User: How can a small protein grip a site that combines an exposed strand edge, greasy helix surfaces and scattered charges? The target is ribonuclease HII from an unclassified Bacillota bacterium, and the binder has 83 residues.

Target sequence: MIDQEALGAFDDCVREIGFPVLVGVDEAGRGPLAGPVVAAAVVMRAGAHPQGVLDSKMLSSARRIAALERIMDSCIEVSLGAAWPNEIDELNIRVAALLAMSRAVSQLASAVDLVLVDGRDLPALGCPGVALVRGDARSECVAAASIAAKVARDGIMCRLHETYPQYGFDRHKGYPTQEHLQRLAELGPCPIHRKSFRGVERAG

Starting binder: MSWRRFRLRVGRRRRRGRDSRESDVVLRYRINRDSRLTVVLEVDDEVIGVLSIPFSEFPVFMAEVFLGDYTDEEIEALLRRFR

A model of the two together, with the target as the first chain:
């Protein structure tokens, strides 16, 4: 059983040993065939431990939104960064995700002591940072960033569905579901498809 | 009373060059007990509007803000949509 107190205690310990302004960073949307990759940077208020800041993959959409409400009520600052399909195609998805994370951190107004980034790779930062493998299961602020990035990206895909209603973006969020692949075969890609991605390249 | 911040930068960040115009957008916000979000929308340090929306609508609202160009017409449409 995952202990939410352990995630908060991890962050408290990091703050206590010399990093009072701690930032969690994660991205959403590396796998989809369409839309941006979105990163969030979250600065949690010290001593705030909002309920439900755990594995975002286990939460329903409604529960993720409720968790984000509690995060936003408890944080000092949230920042979003993105990299769009043309950038993803030009760079590649790994570098584009790092770029989205760099953008999210660079926009923060808070004076940052340490950035914890989910994963193995550290984006370009103007401040100290640590890549934390499975950081969303180890650090409260990284878990909070995971939720913020996921909710933000899902909202963006729902809005893009209004512009491109033919593909089902409000349902699959751009992931390569059977529905999405069928629509691609029938219609070809739209402007927000990642043309360098294998399933999109063949359809076009 | 302290307000919290949700920051994003909108505009043509995808292209280098002088044809790109980016705006620094800050949502200064508070969350009320009835799960309503009070938002002061600031673009480049100028208050554009003040809104009250249910938090359930925040993902749609944030997406509109993130994807918008900040013309007068778009600002009016945004404020009208989220009363």
């Amino acid at each position: 059983m995952i202990d939410q107190e352990a995630l908060g205690a991890f962050d408290d310990c990091v703050r206590e040993i010399g990093f009072p302004v701690l930032v969690g960073v994660d991205e959403a949307g590396r796998g989809p065939l369409a839309g941006p990759v979105v990163a969030a940077a979250v600065v949690m208020r010290a001593g705030a431990h909002p309920q439900g800041v755990l594995d975002s993959k286990m939460l329903s959409s409604a529960r993720r939104i409720a968790a984000l409400e509690r995060i936003m009520d408890s944080c000092i600052e949230v920042s979003l960064g993105a990299a769009w399909p043309n950038e993803i195609d030009e760079l590649n998805i790994r570098v584009a995700a790092l770029l989205a994370m760099s953008r999210a951190v660079s926009q923060l107004a808070s004076a940052v002591d340490l950035v914890l980034v989910d994963g193995r790779d550290l984006p370009a930062l103007g401040c100290p940072g640590v890549a934390l493998v499975r950081g969303d299961a180890r650090s409260e602020c990284v878990a909070a960033a995971s939720i913020a990035a996921k909710v933000a990206r899902d909202g963006i895909m729902c809005r893009l569905h209004e512009t491109y209603p033919q593909y089902g973006f409000d349902r699959h969020k751009g992931y390569p579901t059977q529905e999405h692949l069928q629509r691609l075969a029938e219609l070809g890609p739209c402007p927000i498809h990642r043309k360098s991605f294998r399933g999109v390249e063949r359809a076009g | 009373m302290s307000w919290r911040r949700f920051r994003l930068r909108v505009g043509r960040r995808r292209r280098r060059g002088r044809d790109s115009r980016e705006s620094d957008v800050v949502l200064r916000y508070r969350i009320n007990r009835d799960s309503r979000l009070t938002v002061v929308l600031e673009v480049d340090d100028e208050v554009i509007g003040v809104l009250s929306i249910p938090f359930s609508e925040f993902p749609v609202f944030m997406a509109e803000v993130f994807l918008g160009d900040y013309t007068d017409e778009e600002i009016e449409a945004l404020l009208r949509r989220f009363r």

Advisor: It has to satisfy backbone hydrogen bonds and cover nonpolar surface without stranding a charge. Here the binder's first strand pairs with the target's strand around Val78, while its first helix lies against the target helices bearing Met72 and Ile156. All structures and binding effects discussed here are computed estimates that experiments would have to confirm.

User: With the starting binder as the reference, what does G17S do?

Advisor: G17S is computed to be neutral, so the reference stays. Neither glycine nor serine makes steady contact with the target from this binder loop.

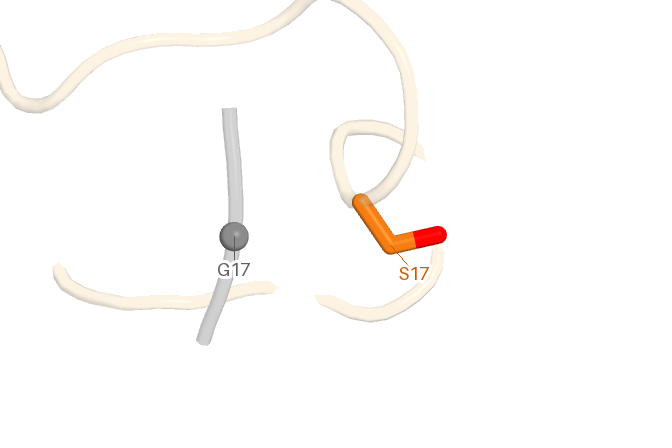
G17S, with the old binder laid onto the new pose and no target residue near enough to draw; close-ups show old side chains in gray, new ones in orange and target residues in blue. The close-ups each come from a single predicted structure, whose polar contacts are dashed; the description keeps to bonds found in a majority of the models.

User: What about F58G?

Advisor: This change is computed to be strongly unfavorable. Phe58, in the binder's first helix, rests against target Leu68 and Met72, and the mutant has no reliably predicted binding mode. Glycine probably leaves that nonpolar patch uncovered and may also loosen the helix.

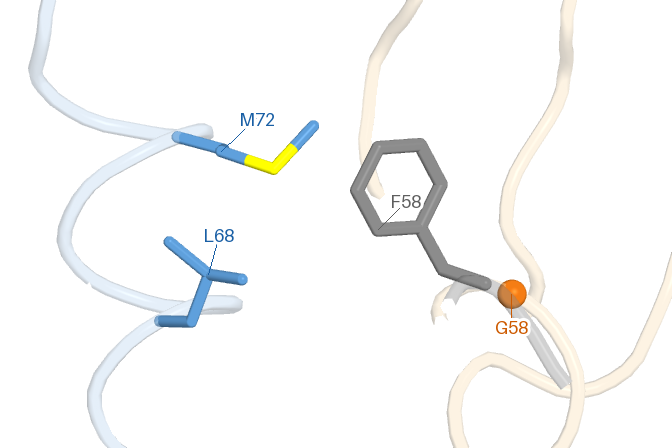
F58G laid onto the reference pose, with target Leu68 and Met72.

User: And F55I?

Advisor: F55I is also computed to be very unfavorable. From the same helix, binder Phe55 spans target Ile65, Leu68, Glu69 and Met72. With isoleucine, no dependable complex emerges, which suggests that a smaller, branched side chain cannot replace the broad ring.

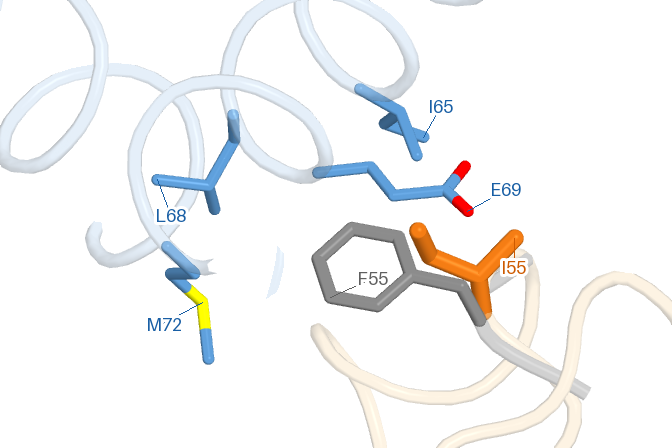
F55I laid onto the reference pose, with target Ile65, Leu68, Glu69 and Met72.

User: How do F55H, E64Y and R81K fare together?

Advisor: They are computed to be highly unfavorable, with the binder's placement left uncertain. Histidine brings polarity to Phe55's largely greasy site, and tyrosine removes binder Glu64's salt bridge to target Arg159. Lysine keeps the charge with which binder Arg81 pairs with target Glu162. The individual effects cannot be separated.

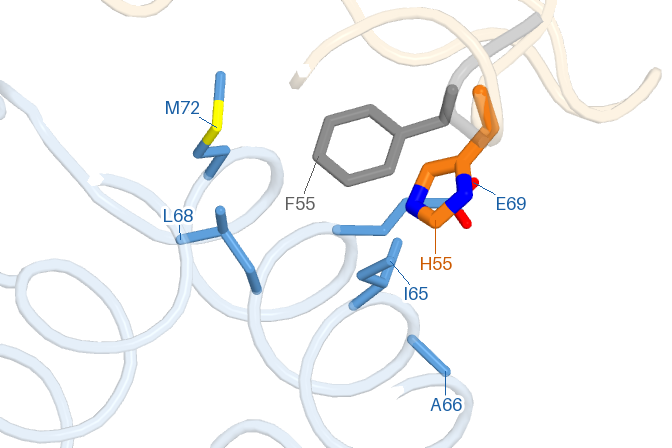
F55H laid onto the reference pose, with target Ile65, Ala66, Leu68, Glu69 and Met72.

User: What happens with S35E?

Advisor: The mutant is computed to be unfavorable. Ser35, on the binder's third strand, hydrogen-bonds to target Glu69, whereas glutamate only grazes it. Losing the hydroxyl donor is a likely cost, perhaps compounded by bringing two acids together. Binder Arg4 also loses its contacts with target Asp73.

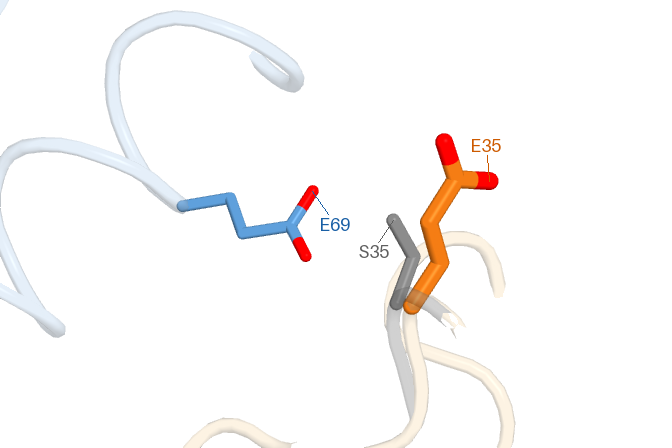
S35E beside target Glu69.

User: And F6M with R13A and S35A?

Advisor: That combination is computed to be unfavorable. On the binder's first strand, Phe6 touches target Met72, Val78 and Leu80, but methionine misses Leu80. Alanine at binder position 35 gives up the hydrogen bond to target Glu69, while loop position 13 has no lasting contact either way. Either loss could contribute.

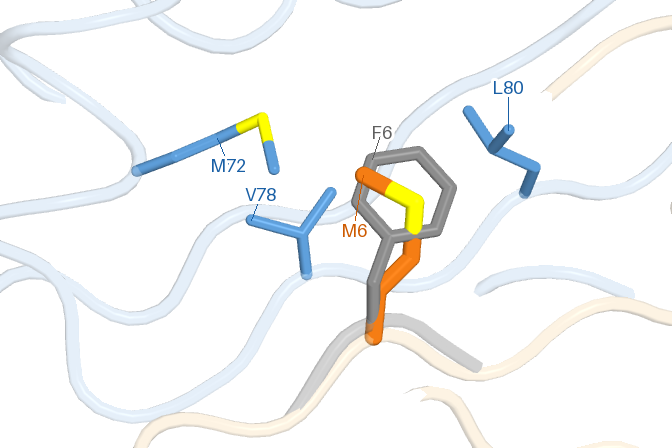
F6M with target Met72, Val78 and Leu80.

User: What does L8F do?

Advisor: L8F is computed to be favorable, and this mutant becomes the reference. Both leucine and phenylalanine lean on target Leu80 from the binder's first strand, so the ring may simply fill that space better. Elsewhere, binder Leu67 gains contact with target Ile156, and binder Phe66 loses target Ala82.

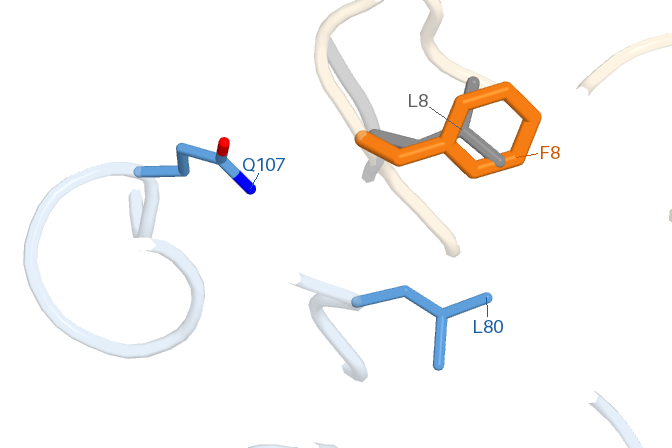
L8F with target Leu80 and Gln107.

User: With Phe8 in place, how does R7Y compare?

Advisor: Its computed effect is about neutral, and it is not kept. Binder Arg7's salt bridge to target Glu77 disappears, but tyrosine contacts and hydrogen-bonds to target Gln107. The backbone bonds to target Val78 and Leu80 persist, so strand pairing may matter more here than the particular side chain.

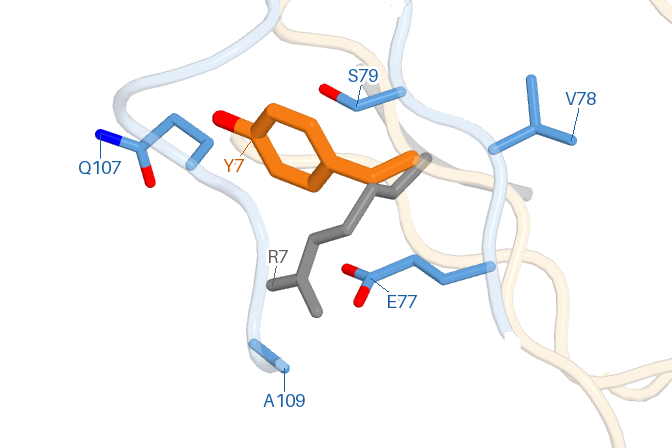
R7Y with target Glu77, Val78, Ser79, Gln107 and Ala109.

User: What about Y29W?

Advisor: This one is computed to be strongly unfavorable. Like Tyr29 on the binder's second strand, tryptophan touches target Met72 and hydrogen-bonds to its backbone, and it also reaches target Cys75. The binder's first strand rearranges, however: Arg5 loses its backbone bond to target Ile76, and Arg7 no longer packs against target Glu77 and Ser79, though new backbone bonds form farther along. The bulkier ring may disturb the pairing, but the contacts do not fully explain so large a penalty.

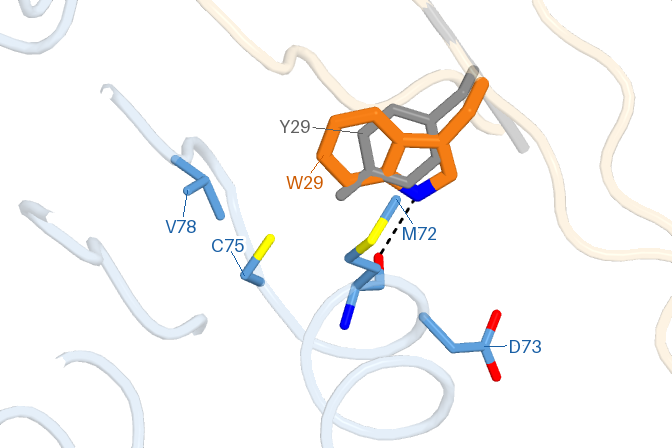
Y29W with target Met72, Asp73, Cys75 and Val78.

User: How does F6I fare?

Advisor: F6I is computed to be unfavorable. Isoleucine retains Phe6's partners, target Met72, Val78 and Leu80, yet binder Arg5 loses its backbone bond to target Ile76 as other strand contacts shift. Taken with the methionine mutant, this suggests that a flat ring fits better than an aliphatic chain.

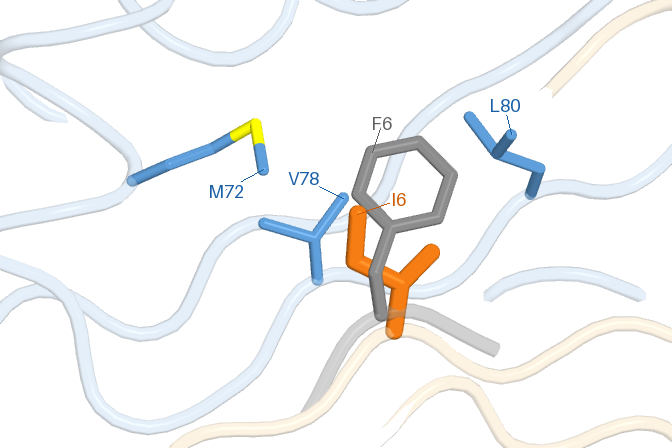
F6I with target Met72, Val78 and Leu80.

User: What if S56T, F58V and F66H come together?

Advisor: The trio is computed to be very unfavorable and yields no trustworthy pose. In the binder's first helix, Ser56 only brushes target Ile65, but Phe58 covers target Leu68 and Met72, and Phe66 meets target Trp84 and Ile156. Shrinking one ring and making the other polar could each hurt.

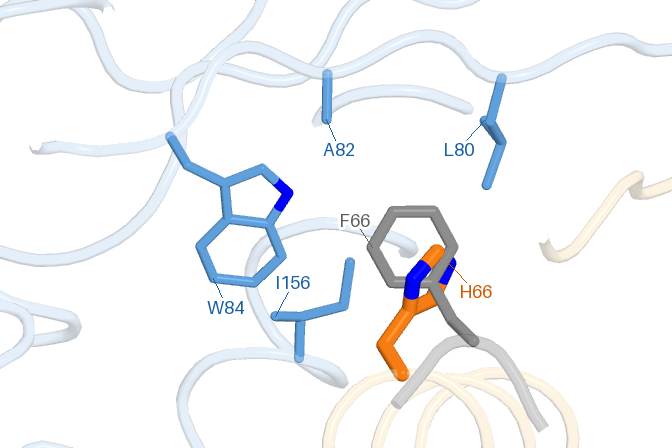
F66H laid onto the reference pose, with target Leu80, Ala82, Trp84 and Ile156.

User: And L67V, E76K and R83S?

Advisor: Together they are computed to be favorable, and all three join Phe8 in the new reference. Valine at binder position 67 keeps target Ile156, Arg159 and Leu160 but lets go of Trp84, while neighboring Phe66 gains target Leu80 and Ala82. Binder positions 76 and 83 have no steady target contact before or after. The smaller valine may let the helix settle, but no change can be credited alone.

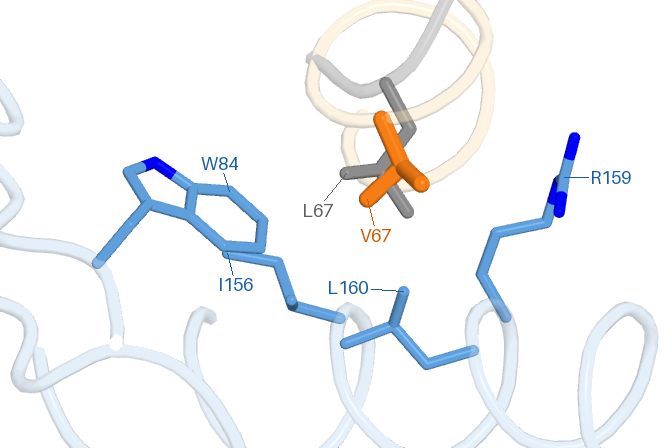
L67V with target Trp84, Ile156, Arg159 and Leu160.

User: What does R9M do to that design?

Advisor: R9M is computed to make little difference, so Arg9 stays. Both side chains lie against target Gln107 from the binder's first strand, suggesting that this contact needs no positive charge.

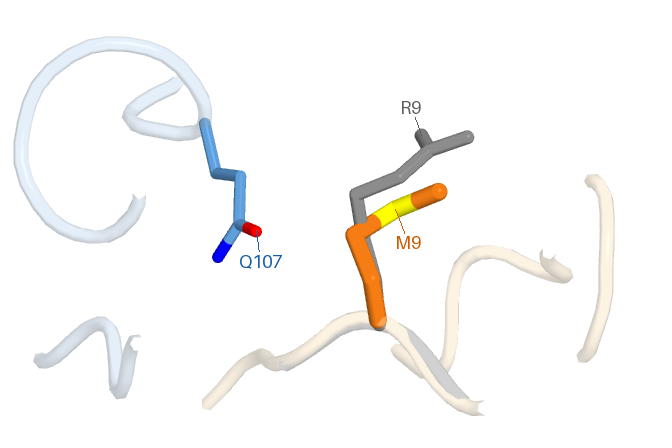
R9M beside target Gln107.

User: How about R5Y, P59F and Y70D?

Advisor: This set is computed to be highly unfavorable. The binder shifts, and Tyr5 keeps neither Arg5's backbone bonds to target Ile76 and Val78 nor its salt bridge to target Glu77. Binder Pro59 touches target Ile65 and Val151, whereas phenylalanine leaves Ile65 and reaches Leu68, Met72, Ala148 and Ala152 alongside Val151. Binder position 70 loses a faint contact with target Arg159. The new ring may pry the strands apart, though it is not tested alone.

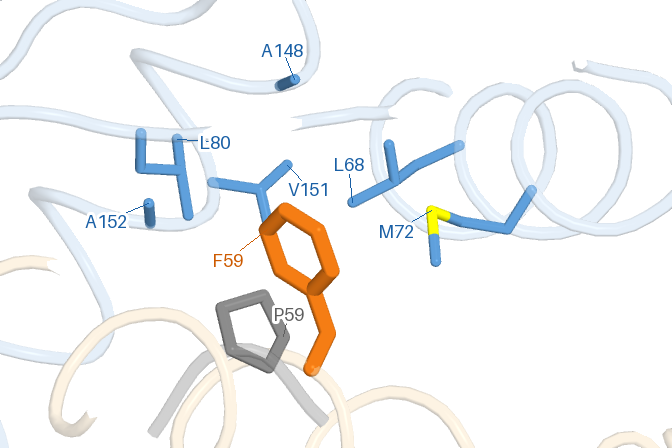
P59F, with the old binder laid onto the new pose, and target Leu68, Met72, Leu80, Ala148, Val151 and Ala152.

User: What is the effect of F8V, I31N and V67F?

Advisor: They are computed to be strongly unfavorable, with no convincing placement of the binder. Valine offers target Leu80 less surface than Phe8 does. Asparagine puts a polar group where binder Ile31 lies across target Glu69, Met72 and Asp73. Phenylalanine may crowd Val67's place against target Ile156, Arg159 and Leu160. Any of these could be responsible.

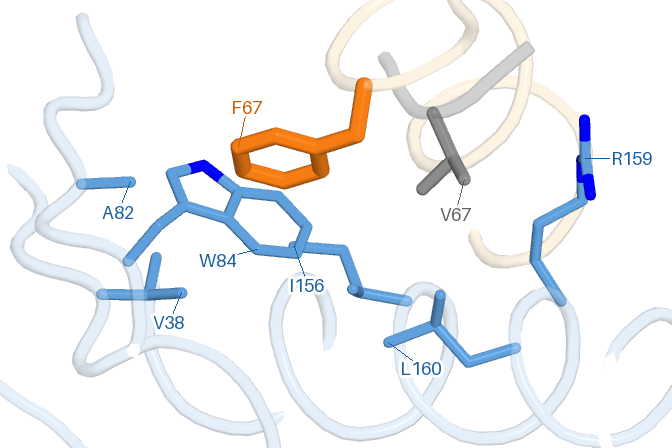
V67F with target Val38, Ala82, Trp84, Ile156, Arg159 and Leu160.

User: And R5F, A63L and F66L?

Advisor: Here too the combination is computed to be very unfavorable, leaving the complex uncertain. Binder Arg5's salt bridge to target Glu77 is no longer possible. Leucine may be too large where binder Ala63 nestles against target Gly155 and Ile156, yet too small to replace Phe66 across target Leu80, Ala82, Trp84 and Ile156. Their shares of the penalty are unknown.

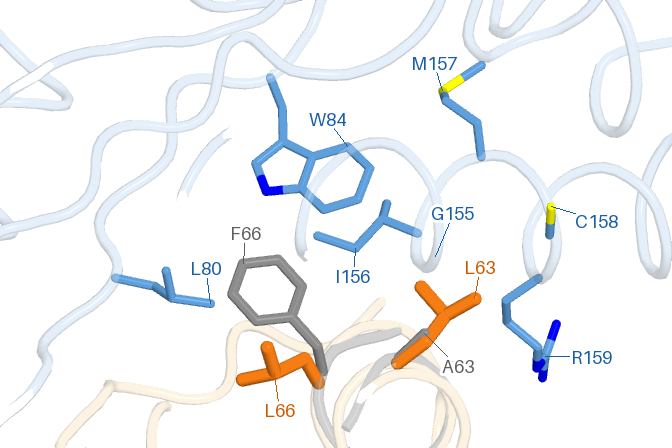
A63L and F66L laid onto the reference pose, with target Leu80, Trp84 and Gly155 through Arg159.

User: What does F55L do?

Advisor: F55L is computed to be strongly unfavorable. Leucine touches only target Glu69, giving up Ile65, Leu68 and Met72. Binder Phe58 also loses target Leu68, and binder Pro59 loses target Ile65. Along with the isoleucine and histidine mutants, this points to a need for a large, nonpolar ring.

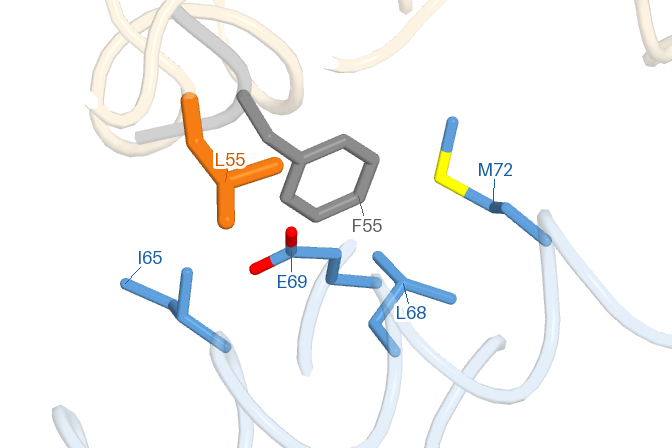
F55L with target Ile65, Leu68, Glu69 and Met72.

User: Which design comes out best, and what does this target want?

Advisor: The best carries L8F, L67V, E76K and R83S. It is predicted to bind better than the starting design, with a confidently modelled interface.

Final binder: MSWRRFRFRVGRRRRRGRDSRESDVVLRYRINRDSRLTVVLEVDDEVIGVLSIPFSEFPVFMAEVFVGDYTDEEIKALLRRFS

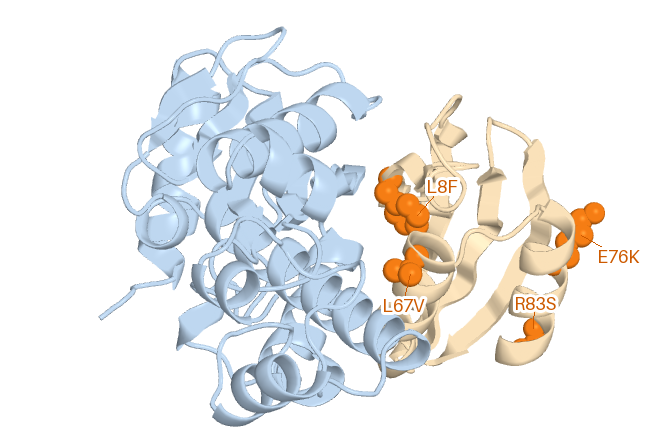
The final complex, with the target in pale blue, the binder in pale orange and the side chains that differ from the start as orange spheres.

The predictions favor a binder strand paired, through positions 5 and 7, with target Ile76, Val78 and Leu80, and supported by aromatic packing. Binder Phe55 and Phe58 cover the patch around target Leu68 and Met72, while Phe6 and Phe8 meet target Leu80. Tyrosine is preferred to tryptophan at binder position 29, and serine at 35 supplies a hydrogen bond to target Glu69.

With less certainty, since these positions change only in combinations, the predictions favor binder Phe66 against target Trp84 and Ile156, nonpolar Ile31, compact residues at 59, 63 and 67, and the salt bridges from binder Arg5 and Glu64 to target Glu77 and Arg159. Binder positions 7, 9 and 17 tolerate the alternatives tried. What to avoid, by these estimates, is trading the interface phenylalanines for smaller or polar residues, placing an acid beside target Glu69, and adding bulk that disturbs the strand pairing.